# Fitting a nanobody to a YlxR family protein from Tomitella

A tryptophan on one of the target's helices is the most distinctive residue of this site, a largely helical surface that mixes hydrophobic and charged side chains. The target is a YlxR family protein from Tomitella, and the binder is a 117-residue nanobody. Every structure and outcome here comes from computation, with nothing measured at the bench.

Target sequence: MARFGTEARHRSGSSVAPVRTCVGCRGRGFRTDLLRVVSRPAQESKAGVSAPQDAVAASVVPDPRRRLPGRGAWIHPSWECVHAAERRRAFARALRVRGNPDTRPLAEYMAQIAPVRGGADGR

Starting nanobody: QVQLQESGGGLVQPGGSLRLSCAASGFTSDIAAYRWYRQAPGEEREFVAFIIPSSGKTNYADSVKGRFTISRDNGKNTLYLQMNSLKPEDTAVYFCVAILVSFGPSWGQGTQVTVSS

Modelled complex:
Amino acid sequence: MARFGTEARHRSGSSVAPVRTCVGCRGRGFRTDLLRVVSRPAQESKAGVSAPQDAVAASVVPDPRRRLPGRGAWIHPSWECVHAAERRRAFARALRVRGNPDTRPLAEYMAQIAPVRGGADGR
Amino acid sequence: QVQLQESGGGLVQPGGSLRLSCAASGFTSDIAAYRWYRQAPGEEREFVAFIIPSSGKTNYADSVKGRFTISRDNGKNTLYLQMNSLKPEDTAVYFCVAILVSFGPSWGQGTQVTVSS
């Protein structure tokens, strides 16, 4: 069977990190420039395994070491992109979770990253 | 929405101390972190310190480690920056910032600190 992959140009550079789409701004970036996030069931809501409720809120958890299992999404580690993703409900869609997941873990992680010149808000 | 009011700035001699305060009001349960920033004349804003209310975790810029301490008043929404061993290069407008889960950073108006020899 003929293979078409050998005719394709390999200009993407197989030795560099793959390109991913930021769920906030929808811009493309190298994986090295993006933060992976995953969903985690709410631990407090999971403690109610005897009485699950429709308001069970998953969390958006940062995975900077890319070690956490499950479906991931990618986002620029910037407040503009995080809040754009929240406004568009992009985390729920990308992570396949119901409702509006709690982004507090991501916000706490973002707050710990010391920005290089220009500050966190860009104002 | 959160409102921030800084206070405690002023003129101080080198080697002196000041304590800055930042009172937060409004929807303060949405705050994920507090930060202090400063901006010296002709310079860009510079990170100074942060504190994460849920864990108490803090961190500092290298230029202020060992001299400045960020803290919070339990039960009240007041952030502090204790500044010791002040130097002329600490002269700046100091800004309190609340990082909101829902809306991102909210900035105070700033308070002037002047360290003159």
């Amino acid at each position: 069977m003929a293979r078409f992959g050998t005719e394709a140009r390999h200009r993407s550079g197989s030795s560099v990190a793959p390109v991913r789409t930021c769920v906030g701004c929808r811009g493309r970036g190298f994986r090295t420039d993006l933060l992976r996030v995953v969903s985690r069931p709410a631990q407090e809501s999971k403690a109610g395994v005897s009485a699950p409720q429709d308001a069970v809120a998953a969390s958006v958890v940062p995975d900077p070491r890319r070690r956490l299992p499950g479906r991931g999404a990618w986002i620029h580690p910037s407040w503009e992109c995080v809040h754009a993703a929240e406004r568009r409900r992009a985390f729920a869609r990308a992570l396949r979770v119901r409702g509006n997941p709690d982004t507090r873990p991501l916000a706490e992680y973002m707050a710990q990253i010391a920005p290089v010149r220009g500050g966190a808000d860009g104002r | 929405q959160v409102q921030l009011q800084e206070s405690g700035g002023g003129l101080v001699q080198p080697g002196g101390s000041l304590r800055l305060s930042c009172a937060a009001s409004g929807f303060t349960s949405d705050i994920a972190a507090y930060r202090w920033y400063r901006q010296a004349p002709g310079e860009e804003r510079e990170f100074v310190a942060f504190i994460i209310p849920s864990s108490g975790k803090t961190n500092y810029a290298d230029s202020v480690k060992g001299r400045f301490t960020i803290s919070r008043d339990n039960g009240k929404n007041t952030l502090y920056l204790q500044m010791n061993s002040l130097k002329p290069e600490d002269t700046a407008v100091y800004f309190c910032v609340a990082i909101l889960v829902s809306f991102g950073p909210s900035w105070g108006q700033g308070t002037q600190v002047t360290v003159s020899s």

Numbering runs sequentially along each chain and follows no antibody scheme. In the starting model, CDR1 meets target Arg104, Ala107, Glu108 and Ala111, CDR2 covers Glu108 and Gln112, and CDR3 reaches the tryptophan, Trp79. Each variant makes one replacement in the working design, meaning the best design so far, and is compared with it.

## 1. S102G

Ser102 in CDR3 only grazes target His83 and Glu86. With glycine there, the variant outperforms the starting nanobody in silico and becomes the working design. Gly102 makes a backbone hydrogen bond to His83. Removing the side chain probably gives the loop room or flexibility to settle against the helix.

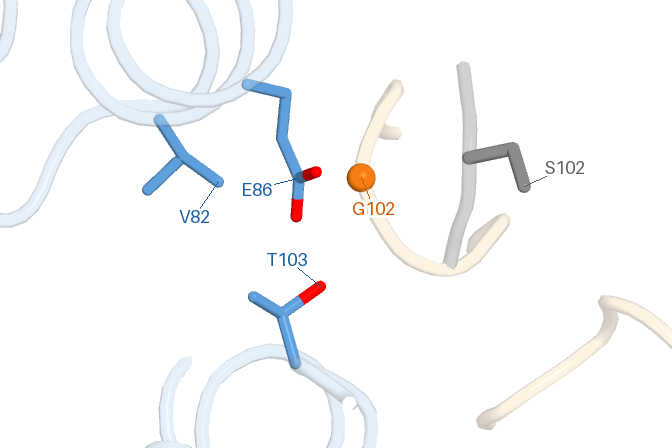
S102G beside target Val82, Glu86 and Thr103, with the old side chain in gray, the new residue in orange and the target's residues in blue. Throughout, dashed lines are the polar contacts of just the one model drawn; the text counts only contacts that most of the models share.

## 2. G104S

Serine replaces CDR3 Gly104, which brushes target Trp79. The result is a computed tie, so glycine stays. Ser104 makes only faint contact with target His83, but its neighbors rearrange. Binder Phe103 gains packing against Trp79 and Val82, binder Pro105 leaves Trp79, and binder Val101 trades packing on target Thr103 for a backbone hydrogen bond. The gains and losses may simply cancel.

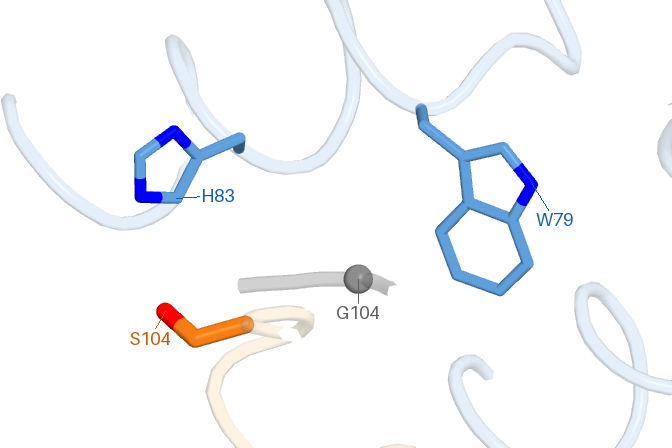
G104S with target Trp79 and His83.

## 3. S29I

Ser29 in CDR1, which has a backbone hydrogen bond to target Arg104, becomes isoleucine. This variant underperforms in silico and is dropped. Ile29 finds no stable partner, and binder Val101 loses its contact with target Thr103. Binder Asp30 gains a salt bridge to Arg104 and binder Ala32 reaches Glu108, without making up the difference. A branched hydrophobic residue may disturb the loop shape behind the original hydrogen bond.

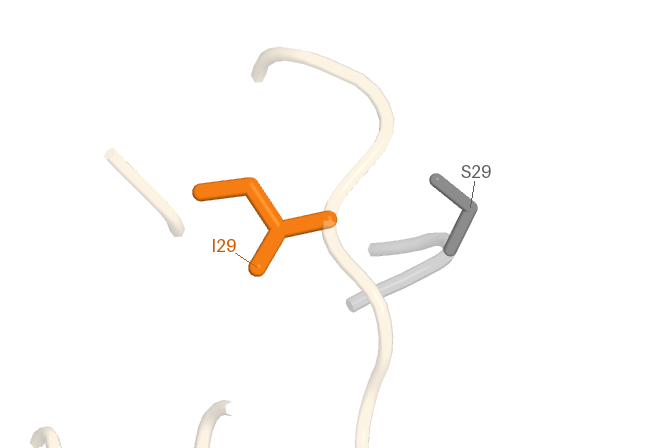
S29I with the old binder overlaid on the new pose and no target residue near enough to draw.

## 4. R35H

Arg35 in CDR1 rests against target Ala111 and hydrogen bonds to its backbone. Histidine in its place outperforms the working design in silico and is carried forward alongside Gly102. His35 makes the same contacts, so they do not explain the gain. Possibly a shorter, mostly neutral side chain does the job at a lower cost in flexibility and desolvation.

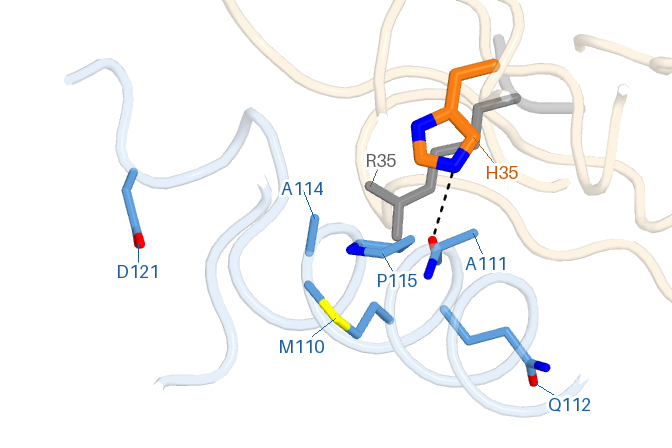
R35H among target Met110, Ala111, Gln112, Ala114, Pro115 and Asp121.

## 5. V101Y

Tyrosine takes the place of CDR3 Val101, which lies against target Thr103 and Arg104. The variant underperforms by a wide margin in silico, and valine is retained. The complex can no longer be modelled with confidence, leaving no reliable new contacts to interpret. The ring is plausibly too large for the space that valine fills.

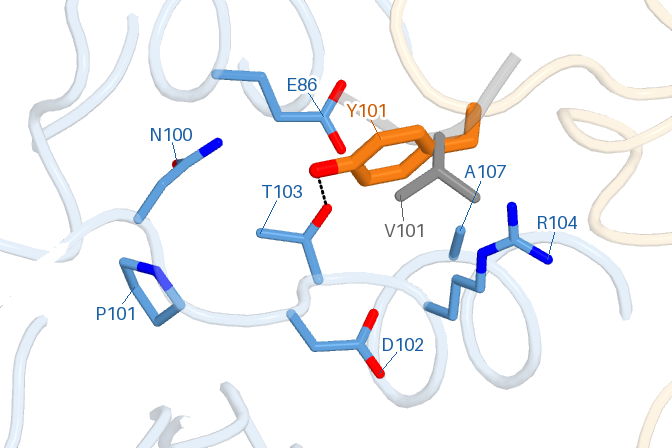
V101Y with nearby target residues including Glu86, Thr103, Arg104 and Ala107.

## 6. I99L

Ile99 in CDR3 contacts target Trp79 and Ala111 and is exchanged for its isomer, leucine. In silico the replacement underperforms, so it is not kept. Leu99 touches both partners and adds target Val116, which leaves the loss unexplained by the contacts. Isoleucine branches closer to the backbone, and that shape may fit better here.

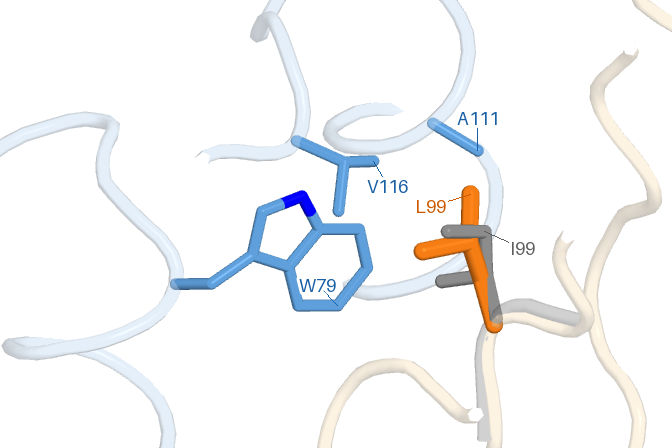
I99L near target Trp79, Ala111 and Val116, with the old binder overlaid on the new pose.

## 7. V101I

Binder Val101, still against target Thr103 and Arg104, grows by one carbon to isoleucine. This underperforms the working design in silico and is set aside. Ile101 holds on to Arg104 alone, while binder Ile99 loses Ala111 and binder Phe103 loses its packing on His83.

New contacts do appear: binder His35 meets target Val116, and binder Arg45 and Gly102 form hydrogen bonds with target Gly118 and His83, respectively. Taken with the tyrosine result, the loss suggests a tight space where extra bulk displaces the neighbors.

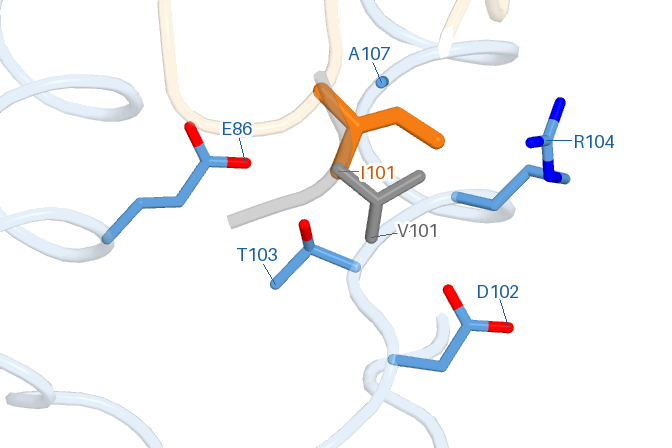
V101I beside target Glu86, Asp102, Thr103, Arg104 and Ala107.

## 8. F50S

Phe50 in CDR2 leans on target Gln112, and this variant shortens it to serine. It underperforms heavily in silico, so the ring stays. Ser50 has no lasting contact with the target, and binder Lys57 also stops packing against Gln112. Although glutamine is polar, its methylenes and flat amide offer a packing surface that serine is probably too small to cover.

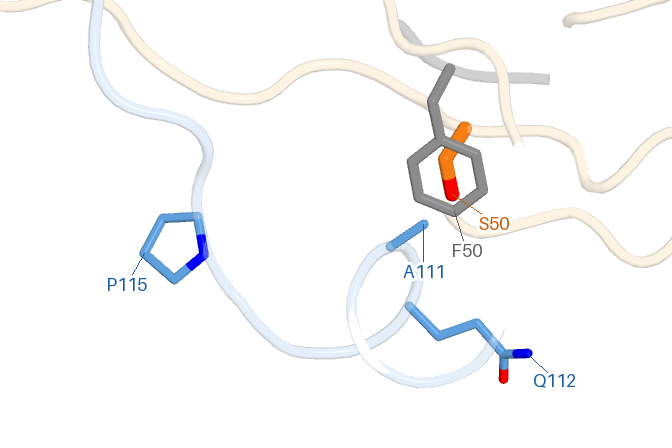
F50S with target Ala111, Gln112 and Pro115.

## 9. G102D

Aspartate replaces binder Gly102, which in the current model only skims target Val82, His83, Glu86 and Thr103. The variant strongly underperforms in silico and is discarded. Asp102 puts a negative charge close to Glu86, making repulsion the likely cause. Binder Phe103 also loses its packing on His83. A new backbone hydrogen bond from binder Gly104 to His83 and contact between binder Ala32 and Glu108 do not compensate.

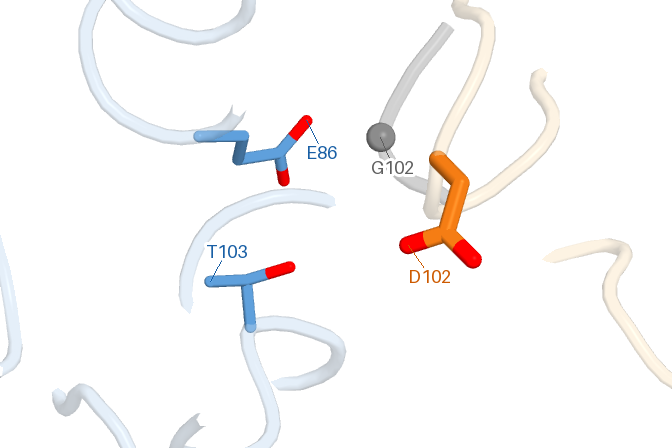
G102D near target Glu86 and Thr103, with the old binder overlaid on the new pose.

## 10. I52S

Ile52 in CDR2 spans target Glu108 and Gln112, one helical turn apart. Changed to serine, it gives a design that underperforms sharply in silico and goes no further. Ser52 touches Glu108 and hydrogen bonds to it, but no longer reaches Gln112.

The pose shifts as well. Binder Ser54 loses its hydrogen bond to Glu108 and binder Lys57 its packing on Gln112, while binder Gly102 gains a backbone hydrogen bond to Glu86. As at position 50, hydrophobic coverage of this helix seems hard to replace with a small polar group.

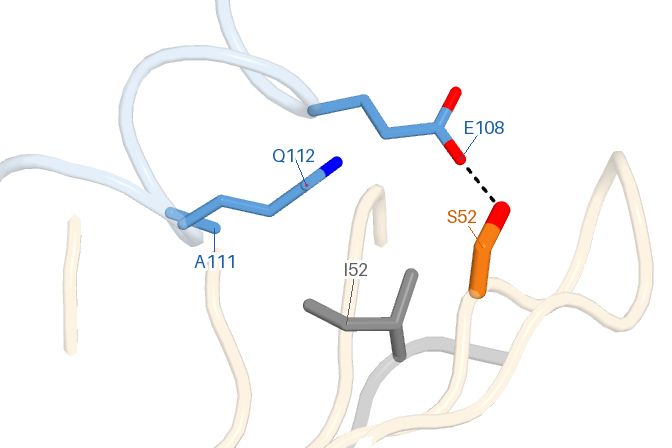
I52S with target Glu108, Ala111 and Gln112.

## 11. A32P

Ala32 in CDR1, which sits against target Ala107, becomes proline. In silico this underperforms severely, and alanine remains. Pro32 touches more of the target, namely Arg104, Ala107 and Glu108, and binder Asp30 forms a salt bridge with Arg104. However, binder Ser29 loses its backbone hydrogen bond to Arg104, and binder Phe103 no longer packs against His83. Proline's rigid ring may distort the loop or crowd the helix.

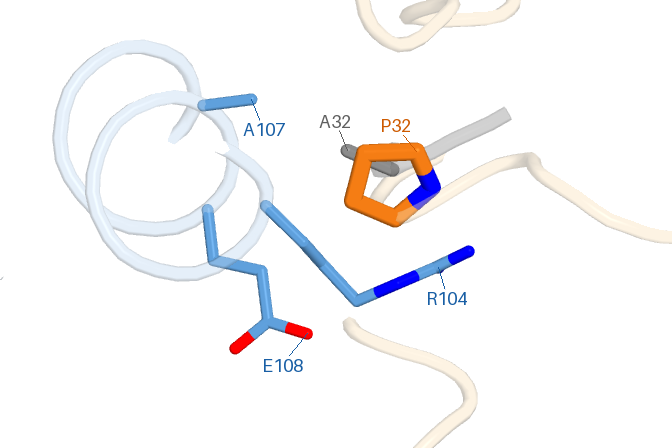
A32P facing target Arg104, Ala107 and Glu108.

## 12. G104Q

Binder Gly104, in glancing contact with target Trp79, is changed to glutamine. The variant outperforms in silico, and Gln104 joins His35 and Gly102 in the working design. The glutamine itself hardly touches target His83, but the pose shifts. Binder Phe103 gains Trp79 and Val82, binder Ile99 gains Val116, and binder Pro105 leaves Trp79.

The benefit therefore looks indirect. Serine here produced the same new Phe103 contacts without an improvement, so the shifted pose and the added Val116 contact are better candidates for the difference.

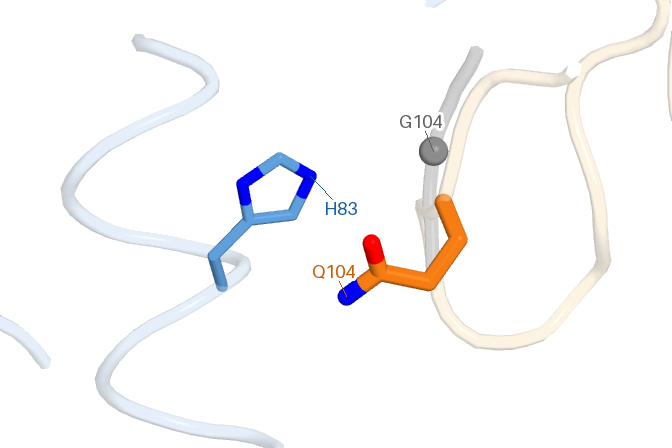
G104Q beside target His83, with the old binder overlaid on the new pose.

## 13. V97Y

Val97, at the base of CDR3, has no consistent contact with the target. A tyrosine there underperforms greatly in silico and is rejected. Tyr97 finds no stable partner either, yet the pose moves, separating binder Tyr37 from target Pro115 and binder Ile99 from target Val116. The large ring probably disturbs neighbors that do form the interface.

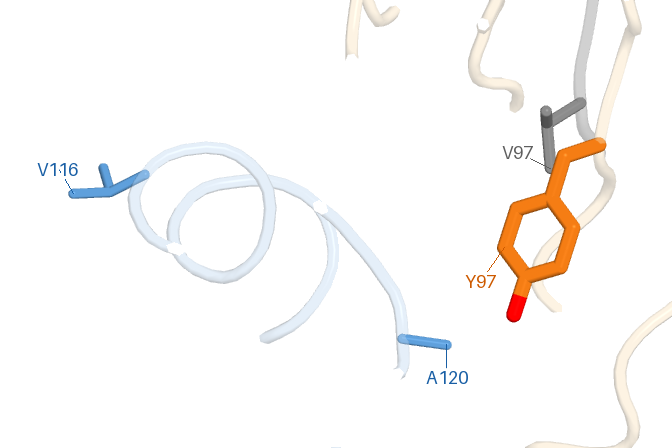
V97Y with target Val116 and Ala120.

## 14. A32F

Phenylalanine replaces binder Ala32, whose partner is still target Ala107. This design underperforms by a large margin in silico and is not adopted. No dependable pose emerges, so the reason is an inference: two alanines in contact imply closely spaced backbones, with little room for an aromatic ring.

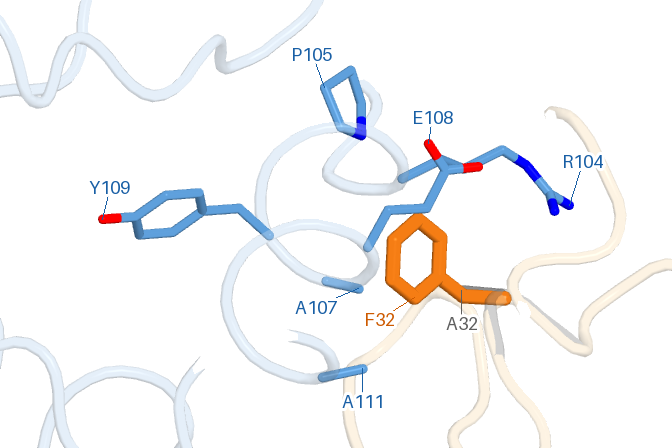
A32F overlaid on the earlier design's pose, near target residues including Arg104, Ala107, Glu108 and Ala111.

## 15. A32L

The same binder alanine, opposite target Ala107, now becomes leucine. The variant underperforms drastically in silico, leaving the working design unchanged. Its placement on the target is also uncertain. Proline, phenylalanine and leucine differ in shape but are all larger than alanine, which points to a size limit.

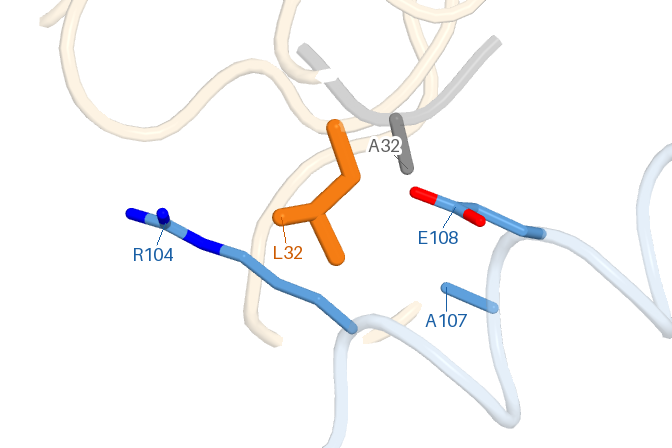
A32L with target Arg104, Ala107 and Glu108.

## 16. S29D

Binder Ser29, with its backbone hydrogen bond to target Arg104, is replaced by aspartate. The two designs perform about equally in silico, and serine is kept. Asp29 preserves the backbone bond and shows no salt bridge to the arginine. Given the isoleucine result, this position seems to accept small polar residues that leave the backbone in place.

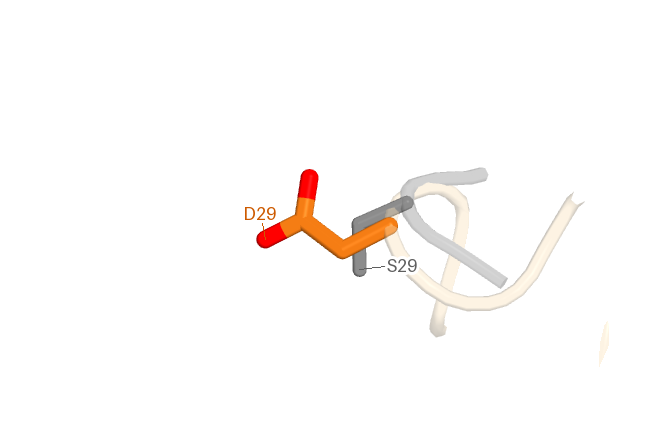
S29D, with no target residue near enough to draw.

## 17. I99L

Leucine replaces binder Ile99 in the design carrying Gln104, where isoleucine already contacts target Trp79, Ala111 and Val116. It underperforms in silico here too, and isoleucine stays. Leu99 keeps those partners and binder Gln104 gains packing on His83, but binder Tyr37 loses Pro115 and binder Phe103 loses its backbone hydrogen bond to His83. A loss in both backgrounds supports a preference for isoleucine's shape.

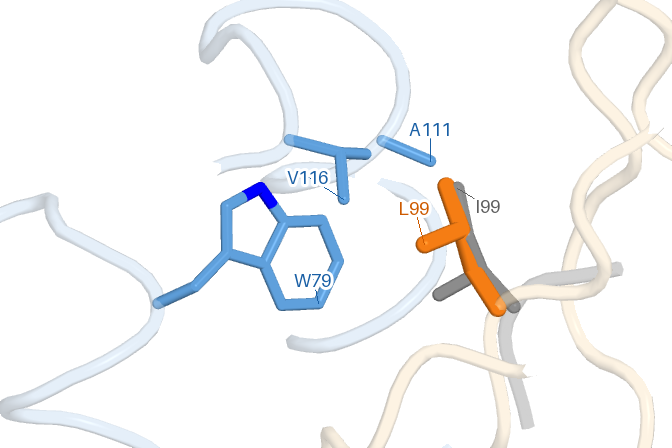
I99L among target Trp79, Ala111 and Val116.

## 18. F103Y

Phe103 in CDR3 nestles among target Trp79, Val82, His83, Glu86, Phe91, Thr103, Leu106 and Ala107, with a backbone hydrogen bond to His83. Tyrosine adds a hydroxyl to its ring. The variant underperforms in silico and is not retained. Tyr103 merely brushes His83, and binder Tyr37 loses target Pro115. The largely hydrophobic pocket probably lacks the space or the polar partner that a buried hydroxyl needs.

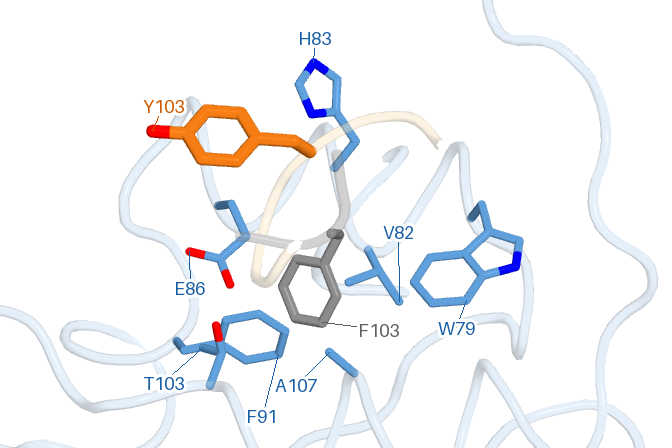
F103Y with target Trp79, Val82, His83, Glu86, Phe91, Thr103 and Ala107.

## What the predictions favor

The best design carries R35H, S102G and G104Q. It far outperforms the starting nanobody in silico, and its interface is predicted with confidence.

Final nanobody: QVQLQESGGGLVQPGGSLRLSCAASGFTSDIAAYHWYRQAPGEEREFVAFIIPSSGKTNYADSVKGRFTISRDNGKNTLYLQMNSLKPEDTAVYFCVAILVGFQPSWGQGTQVTVSS

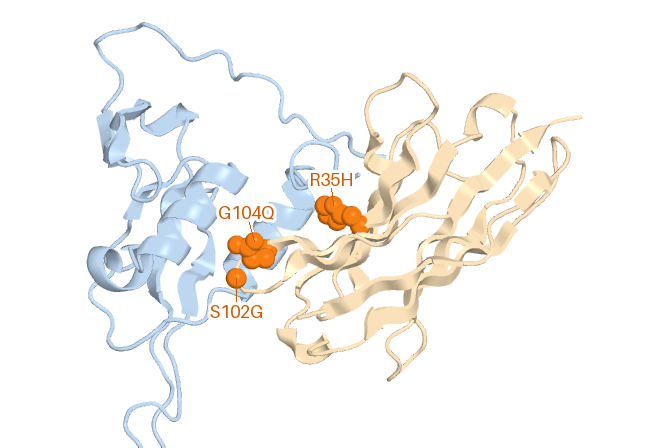
The final complex, with the target in pale blue, the binder in pale orange and the side chains that differ from the start as orange spheres.

The predictions favor a binder built around closely fitted hydrophobic residues. Phe103 fills the pocket beside target Trp79, Ile99 bridges target Trp79, Ala111 and Val116, and Phe50 and Ile52 cover the helix bearing target Glu108 and Gln112. Binder Tyr37, Pro105 and Trp107 also gather around target Val116, while binder Ser54 and Lys57 hydrogen bond to Glu108 and Gln112, respectively, though none of these supporting residues is varied here.

Elsewhere on the binder, the models prefer compact residues at close approaches: alanine at 32, valine at 101 and glycine at 102. They also favor histidine over arginine at 35, glutamine at 104, and a small polar residue at 29 that preserves the backbone bond to target Arg104.

They disfavor added bulk at binder positions 32, 97 and 101, leucine at 99, serine at 50 or 52, a hydroxyl on the ring at 103, and a negative charge at 102 beside target Glu86.